# Substitutions in a minibinder for zebrafish COQ10

The target is Coenzyme Q-binding protein COQ10 homolog, mitochondrial, from Danio rerio.

Target sequence: LSSCGILETRRVSLPPPPSASSQMVPSRSFINLTAPLIMRRMEYSESRSINYSPEQMYDVVANVEQYQQFVPWCKKSKVTRGRNGDMRAQLEIGFPPIVERYTSEVTVIPNHQVRAVCTDGSLFNHLETLWRFTPGAAGQSCNVEFFVTFEFKSLLHSQLATMFFDEVVKQMVNAFETRAKKLYGTGVHRQQASLRRAI

Starting minibinder: ETREERIERNYREFERVSDKFFRASGSYSPEALAAFLRLGRRLLEEDTPASLFFFLLFLLFLKFVVEEKEREQ

Backbone model:
């Protein structure tokens, strides 16, 4: 396959690392239906400031076995844990009866990063997600970065999905933020409970 | 149900849901919707198991998003 248009790199040796000011941010406000889709691998990211600590948000994301409780398109999750928090996750993704099982290799940097790579299934040659958690400006807050890289097996599938992927990412981050609220309460309730215990 | 009837039934449902999504997104463009719908019809006309699986999954996810946006109103 002689694909023209390489989204990520041209496979040149050791390019300079992208600077933090690299503006590779997938469109958040624009869907370009008329641009030719000449790259197979797409990248997308979103950042959000969330009023829960990095440790709390990490715990929500890293507890993959609980995804079936709150991720709308995840109907089953089965996890085999390895050393240092790494795990293999077998997820049933979709909306019954239209589902497919995926296997993700999950690696972590505790309280800071969760990375998942999936290369099986009928839709993707590659799907990789990266969650990163850093302390926010306020105490008990977190800057959450979500990054996804994907390559569909089918160009037609990619054309349709690209128009919609911003919404997929938005719904994903919303689900995890809502889960954090369920587990840790609002900031006001958390503070009141903590003060009562300290007294 | 013939192949053509199944394709048309699925296409009408896709059209209905897509129209709701584009109106709810606040970025409605008749040209963008039309292009989106043409891609959906091409997908249905491929009539392969993989394309049908992708179509149905995509349609169900699109419905989920529309329902979520309606609940937020």
């Amino acid at each position: 396959l002689s694909s023209c248009g390489i989204l990520e790199t041209r496979r040149v040796s050791l390019p300079p690392p992208p600077s933090a000011s690299s503006q590779m941010v997938p469109s958040r406000s624009f869907i370009n239906l008329t641009a030719p889709l000449i790259m197979r691998r797409m990248e997308y990211s979103e950042s959000r400031s969330i009023n829960y600590s990095p440790e709390q948000m990490y715990d929500v994301v890293a507890n993959v076995e609980q995804y079936q409780q709150f991720v709308p398109w995840c109907k089953k999750s089965k996890v085999t844990r390895g050393r240092n928090g790494d795990m293999r996750a077998q997820l049933e993704i979709g909306f019954p009866p239209i589902v497919e099982r995926y296997t993700s290799e999950v690696t972590v940097i505790p309280n800071h990063q969760v990375r998942a790579v999936c290369t099986d299934g009928s839709l993707f040659n590659h799907l990789e997600t990266l969650w990163r958690f850093t302390p926010g400006a306020a105490g008990q807050s977190c800057n959450v970065e979500f990054f996804v890289t994907f390559e569909f097996k089918s160009l037609l599938h990619s054309q349709l999905a690209t128009m919609f992927f911003d919404e997929v990412v938005k719904q994903m981050v919303n689900a995890f933020e809502t889960r954090a609220k369920k587990l840790y309460g609002t900031g006001v309730h958390r503070q009141q409970a903590s003060l009562r215990r300290a007294i | 149900e013939t192949r053509e009837e199944r394709i048309e039934r699925n296409y009408r449902e896709f059209e209905r849901v897509s129209d709701k999504f584009f109106r709810a997104s606040g970025s409605y463009s008749p040209e963008a919707l039309a292009a989106f719908l043409r891609l959906g019809r091409r997908l249905l006309e491929e009539d392969t198991p993989a394309s049908l699986f992708f179509f149905l999954l995509f349609l169900l996810f699109l419905k989920f998003v529309v329902e979520e946006k309606e609940r937020e109103q």

All structures and binding effects here are computed estimates that still need experimental confirmation.

## Glutamine in place of Phe54, phenylalanine in place of Leu62

Per the model, these substitutions probably lower affinity sharply against the starting design, our initial reference. Binder Phe54 nestles among target Leu123, Phe152, His157 and Leu160, whereas glutamine keeps only His157, to which it hydrogen-bonds. Either residue at binder position 62 touches target Phe164. Lost nonpolar packing is the likely cost, though neither substitution is tested alone.

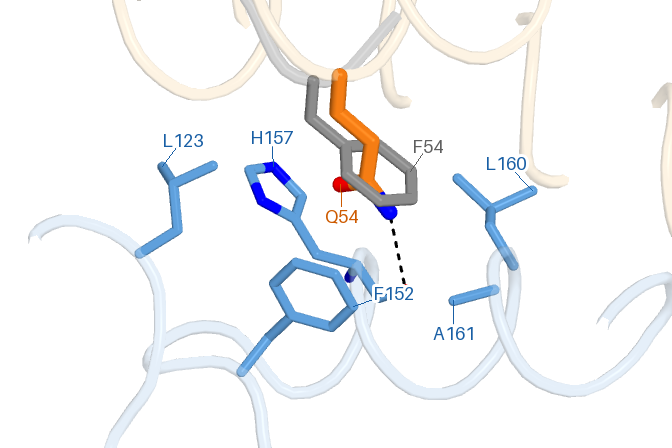
Glutamine in place of Phe54, with the old side chain gray, the new one orange, and target Leu123, Phe152, His157 and Leu160 blue. In every panel, a dashed line is a polar contact in that particular model; only those that persist from model to model count as bonds in the text.

## Tryptophan in place of Phe64

The predicted affinity with this tryptophan roughly equals that of the reference. The larger ring meets the same target residues, Pro72, Trp73, Phe95 and Gln171, finding no new partner. It is not adopted here.

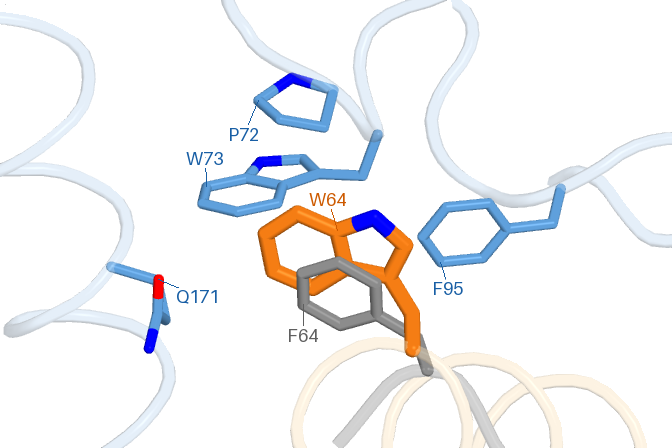
Tryptophan in place of Phe64, beside target Pro72, Trp73, Phe95 and Gln171.

## Arginine in place of Ser27

As far as modelled binding goes, this substitution is beneficial. Ser27, in a binder loop, has no lasting contact with the target. Arginine forms salt bridges with target Asp166 and Glu167 and hydrogen-bonds to the backbone of Met163. Its length and positive charge appear well suited to this acidic patch, and the candidate becomes the reference.

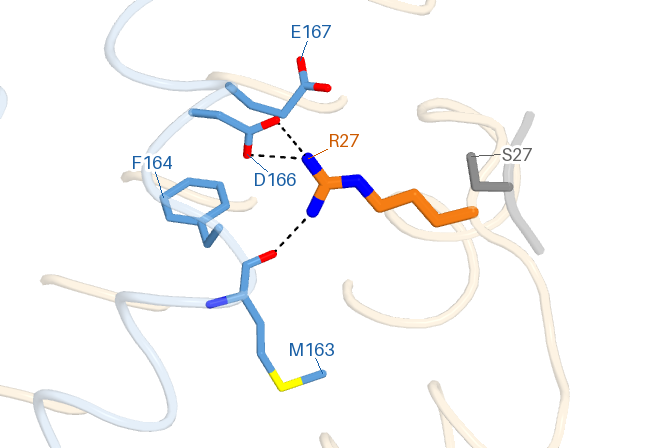
Arginine in place of Ser27, with target Met163, Asp166 and Glu167.

## Arginine in place of Phe53

The computed outcome for target engagement is essentially no change. Phe53, on the binder's third helix, lies against target Ile98, Val99, Glu100 and Leu123. Arginine trades that packing for a salt bridge to Glu100 and a hydrogen bond to the Val99 backbone. The exchange seems even, and the reference stands.

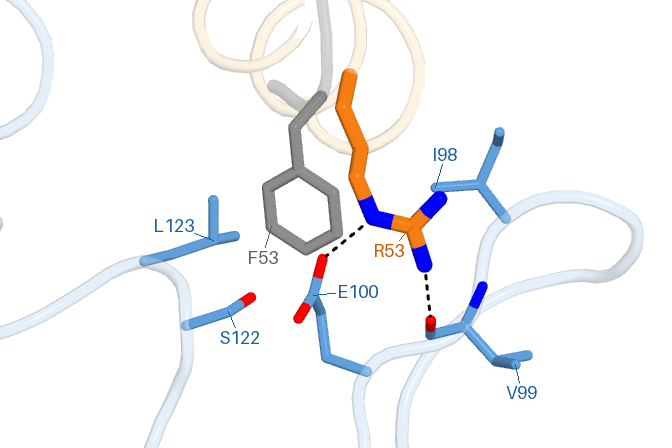
Arginine in place of Phe53, near target Ile98, Val99, Glu100 and Leu123.

## Valine in place of Leu56

Per the model, valine probably leaves affinity about where it is. Both side chains touch target Ile98 from the binder's third helix, so a shorter nonpolar group apparently suffices. Leucine stays.

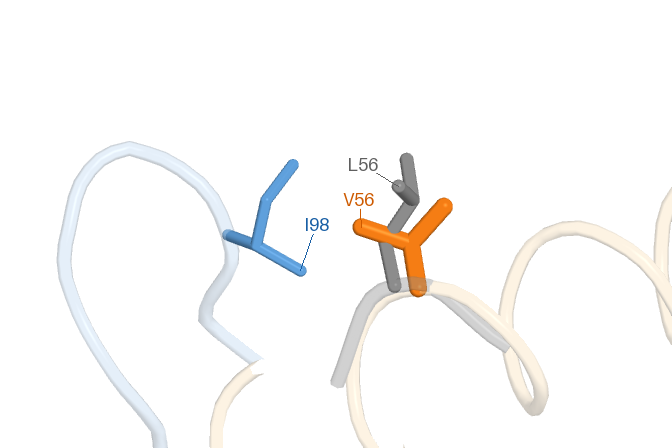
Valine in place of Leu56, next to target Ile98.

## Glutamine in place of Arg27, phenylalanine in place of Leu56

The affinity expected from this pair trails the reference by a wide margin. Uncharged glutamine gives up the bonds to target Met163, Asp166 and Glu167, resting against target Leu1 instead. Binder Phe56 preserves the contact with target Ile98. That points to the missing arginine, although the two effects are not separated.

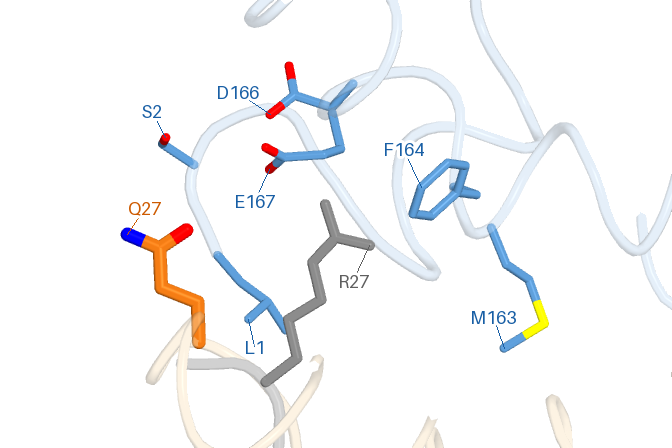
Glutamine in place of Arg27, with target Leu1, Met163, Asp166 and Glu167.

## Lysine in place of Arg27, valine in place of Phe61

For predicted binding, this combination is detrimental. Lysine retains only the salt bridge to target Asp166. On the binder's third helix, valine still reaches target Phe95 and Phe164 but loses Trp73 and Val168. Either reduction could account for the drop, and both substitutions are set aside.

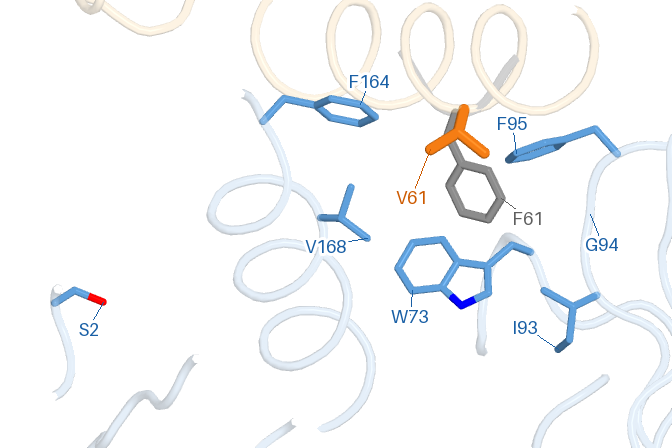
Valine in place of Phe61, among target Trp73, Phe95, Phe164 and Val168.

## Glycine in place of Leu60

The modelled outcome for target engagement is an improvement. Binder Leu60 leans on target Phe95 and Ile98, while glycine only grazes Phe95. Meanwhile, neighboring binder Phe61 picks up target Ile93 and Gly94. Glycine usually destabilizes a helix, but removing bulk here may let the adjacent ring settle better. Gly60 joins Arg27 in the reference.

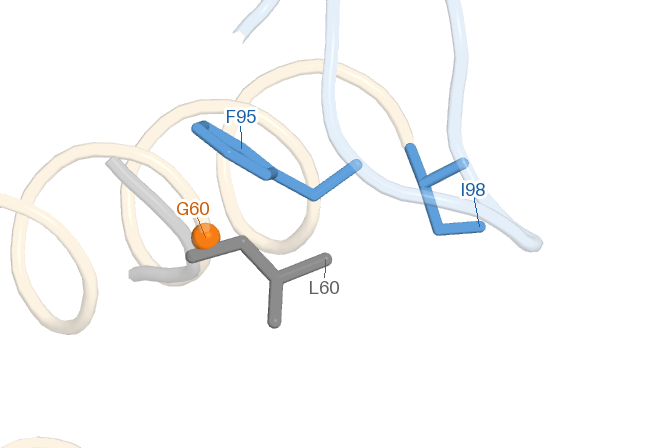
Glycine in place of Leu60, opposite target Phe95 and Ile98.

## Valine in place of Phe58, tryptophan in place of Phe64

Per the model, this pair probably boosts affinity. Valine keeps the old contacts with target Leu160 and Phe164, and tryptophan holds target Pro72, Phe95 and Gln171 while losing Trp73. Elsewhere, binder Phe36 gains target Phe164, and binder Ser51 hydrogen-bonds to target His157, suggesting a subtle repacking. Tryptophan alone is neutral on the starting design, but the background has changed, so neither substitution earns sole credit. Both carry forward.

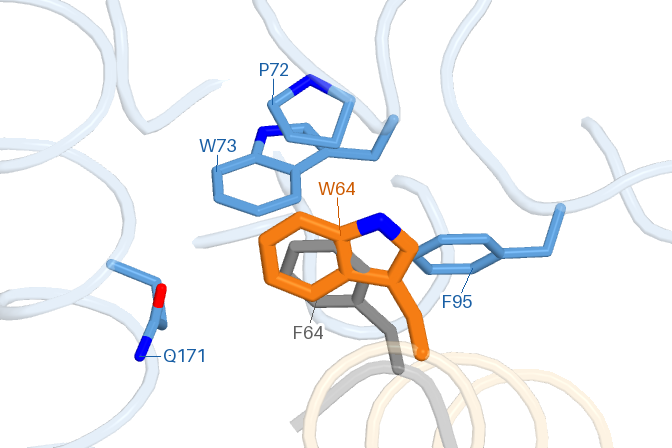
Tryptophan in place of Phe64, with target Pro72, Trp73, Phe95 and Gln171.

## Alanine in place of Phe36

The computed affinity with alanine about matches that of the reference. This position on the binder's second helix keeps target Met163 but loses Leu160 and Phe164. Binder Phe22 now reaches target Phe164, which may compensate. The reference is unchanged.

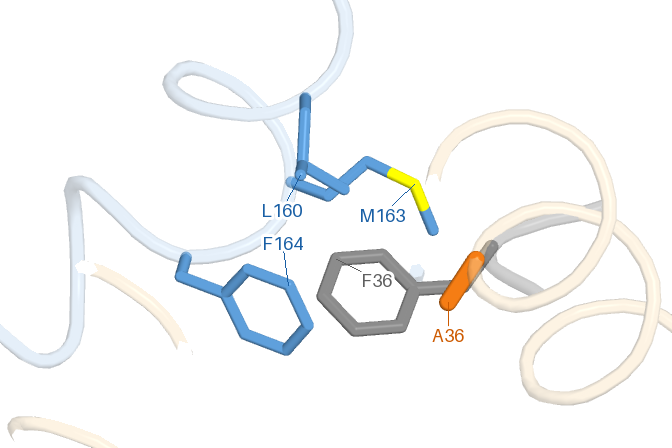
Alanine in place of Phe36, facing target Leu160, Met163 and Phe164.

## Aspartate in place of Ser51, phenylalanine in place of Leu56

As far as predicted binding goes, these third-helix substitutions are neutral. Aspartate takes over serine's hydrogen bond to target His157, and phenylalanine takes over leucine's contact with target Ile98. Each seems to do its predecessor's job, and neither is kept.

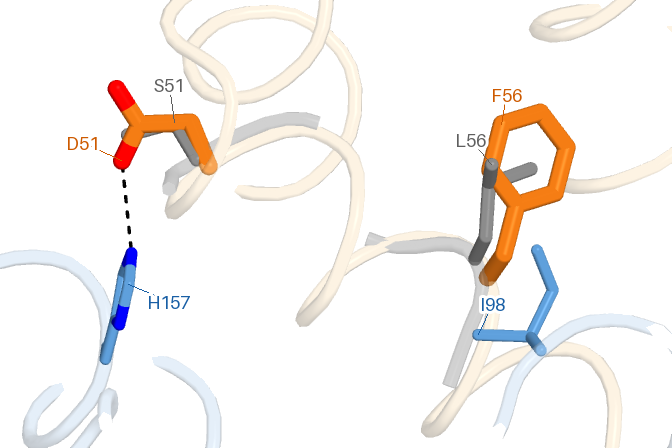
Aspartate in place of Ser51 and phenylalanine in place of Leu56, with target Ile98 and His157.

## Alanine in place of Phe36, arginine in place of Phe53

The expected outcome for target engagement is a loss. Alanine again lets go of target Leu160 and Phe164, and arginine again swaps packing for polar bonds to target Val99 and Glu100. Each is tolerated separately, arginine on an earlier reference, so the interface can perhaps spare one ring but not both. The phenylalanines remain.

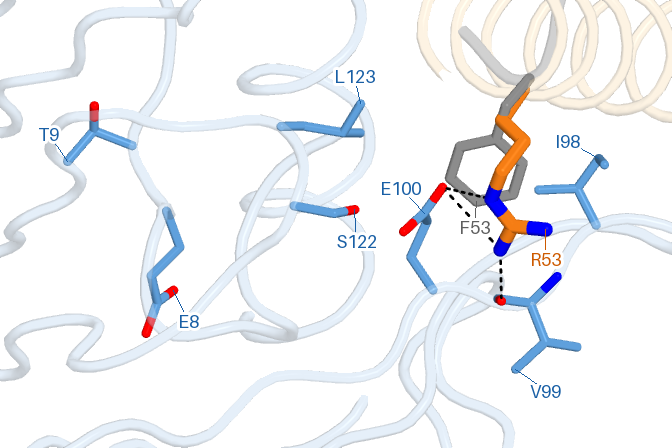
Arginine in place of Phe53, beside target Ile98, Val99, Glu100 and Leu123.

## Asparagine in place of both Phe54 and Leu57

Per the model, the asparagines probably lower affinity greatly. Binder Asn54 touches target Ser154 and His157, abandoning Leu123, Phe152 and Leu160. Binder Asn57 keeps target Ile98 and adds Leu123 and a hydrogen bond to His157. The binder also shifts on the target, suggesting that these small polar groups cannot anchor it on a largely nonpolar patch. The candidate is dropped.

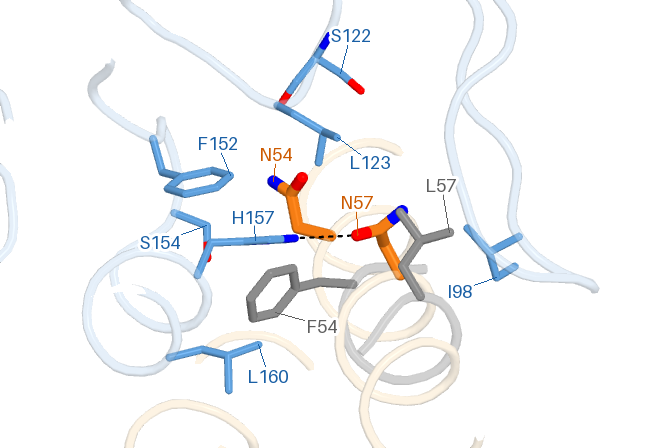
Asparagine in place of Phe54 and Leu57, near target Ile98, Leu123, Phe152, Ser154 and His157.

## Tyrosine in place of Val58, tryptophan in place of Phe61

The affinity predicted for this pair is about level with the reference. Tyrosine keeps valine's partners, adds target Phe152 and hydrogen-bonds to the backbone of target His157. Tryptophan retains target Trp73, Phe95, Phe164 and Val168, exchanging Glu167 for Glu8 and Phe165. Losses elsewhere, including binder Phe54's contact with target Leu160, may cancel the gains. The reference holds.

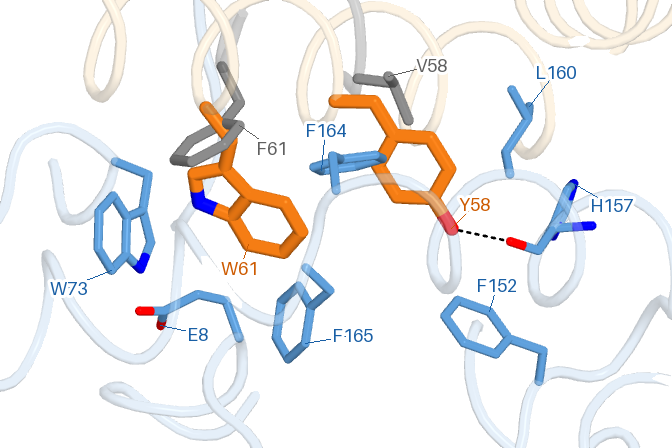
Tyrosine in place of Val58 and tryptophan in place of Phe61, with target Trp73, Phe152, His157, Phe164 and Phe165.

## Tyrosine in place of Phe22

In terms of computed binding, tyrosine is neutral. Either ring on the binder's first helix merely brushes target Met163, so the added hydroxyl seems to have little to act on. Phe22 stays.

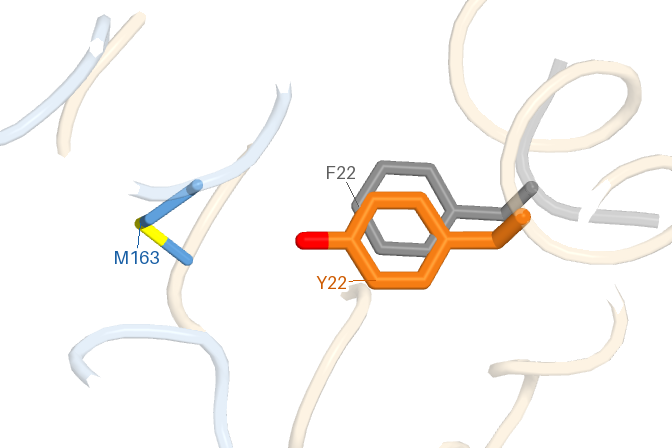
Tyrosine in place of Phe22, near target Met163.

## Tyrosine in place of Val58

The predicted outcome for target engagement is a large loss. Tyrosine keeps target Leu160 and Phe164 and adds Ala161, but lacks the links to Phe152 and His157 that it makes alongside binder Trp61. Binder Arg27 also loses its salt bridge to target Glu167. Tyrosine's fit seems to depend on its neighbors, though the contacts do not fully explain so steep a fall. Valine is retained.

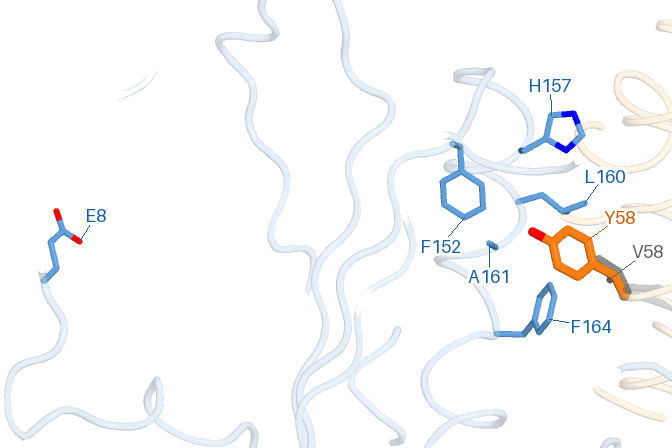
Tyrosine in place of Val58, with target Phe152, His157, Leu160, Ala161 and Phe164.

## Tryptophan in place of Ala32, lysine in place of Leu57

Per the model, these substitutions probably do little to affinity. On the binder's second helix, tryptophan rests on target Met163, which alanine hardly reaches. Lysine keeps target Ile98 and adds Leu123 and a salt bridge to Glu100. Binder Arg27 and Ser51 lose their respective bonds to target Glu167 and His157, possibly offsetting this. Neither substitution advances.

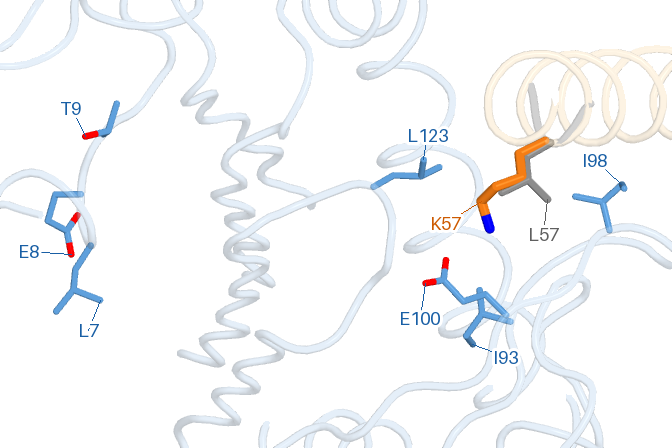
Lysine in place of Leu57, beside target Ile98, Glu100 and Leu123.

## Arginine in place of Phe14, asparagine in place of Ser25

The modelled affinity of this candidate falls far behind the reference. On the binder's first helix, arginine loses phenylalanine's faint contact with target Leu160. Asparagine turns serine's glancing contact with target Glu167 into a hydrogen bond, while binder Arg27 loses its salt bridge there. Competition for Glu167 or disturbed packing within the binder might contribute, but the contacts leave the size of the loss unexplained.

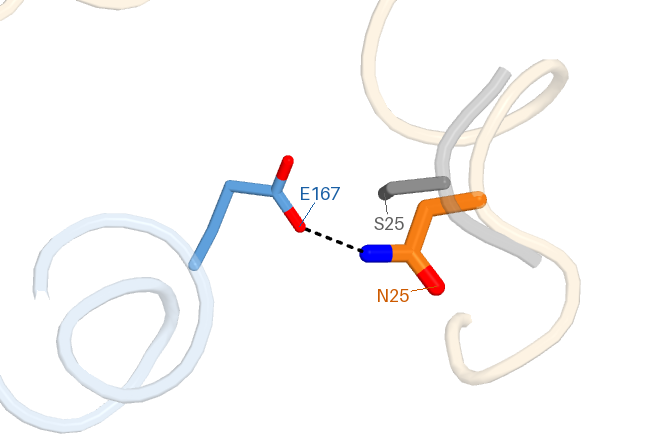
Asparagine in place of Ser25, next to target Glu167.

## Isoleucine in place of Phe54, tyrosine in place of Phe61

As far as predicted binding goes, this pair is severely detrimental. In the reference, these binder rings cover the target patches around Phe152 and Trp73, respectively. The candidate cannot be placed reliably on the target, so its new contacts are unknown and neither substitution can be singled out.

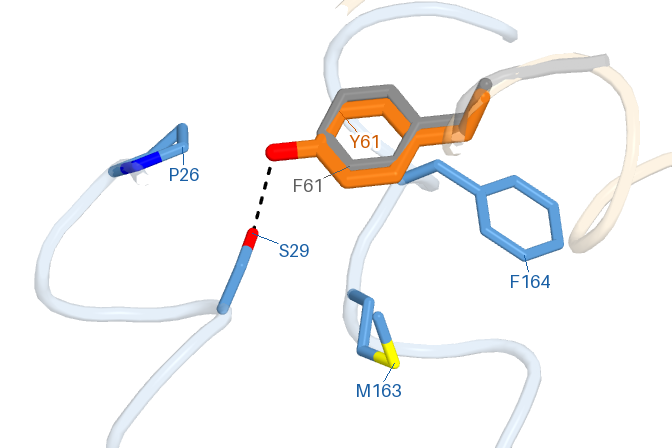
Tyrosine in place of Phe61, with the old binder overlaid on the new pose, near target Pro26, Ser29, Met163 and Phe164.

## The resulting design

The best design overall has arginine in place of Ser27, valine in place of Phe58, glycine in place of Leu60 and tryptophan in place of Phe64. It is predicted to bind far better than the start, and its interface is modelled with confidence.

Final sequence: ETREERIERNYREFERVSDKFFRASGRYSPEALAAFLRLGRRLLEEDTPASLFFFLLVLGFLKWVVEEKEREQ

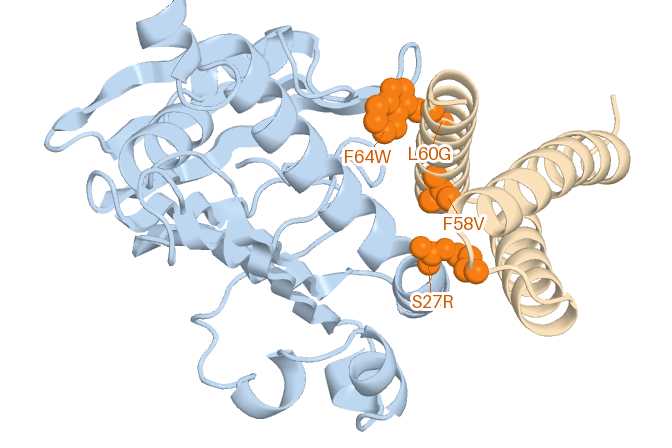
The whole final complex, with the target pale blue, the binder pale orange and side chains that differ from the start as orange spheres.

## What this target wants from a binder

The predictions favor a mostly nonpolar face centered on the binder's third helix. Binder Phe54 covers target Leu123, Phe152, His157 and Leu160, while binder Phe61 meets target Trp73, Phe95, Phe164 and Val168. Large aromatic side chains look safest at both. Every candidate replacing Phe54 fares far worse, though always with a second substitution.

Beside that face, the predictions favor arginine at binder position 27, reaching target Asp166 and Glu167. They also prefer glycine at binder position 60, and valine at 58 together with tryptophan at 64, so more bulk is not automatically better. Binder position 56 appears to accept different nonpolar shapes, and positive charges at 53 or 57 can pair with target Glu100 without an evident net gain.

The computed results argue against small polar residues at binder positions 54 and 57 together, removing both Phe36 and Phe53, tyrosine at 58 without tryptophan at 61, and combining Arg14 with Asn25. A substitution that is harmless in one setting can be costly in another, so each combination needs its own evaluation.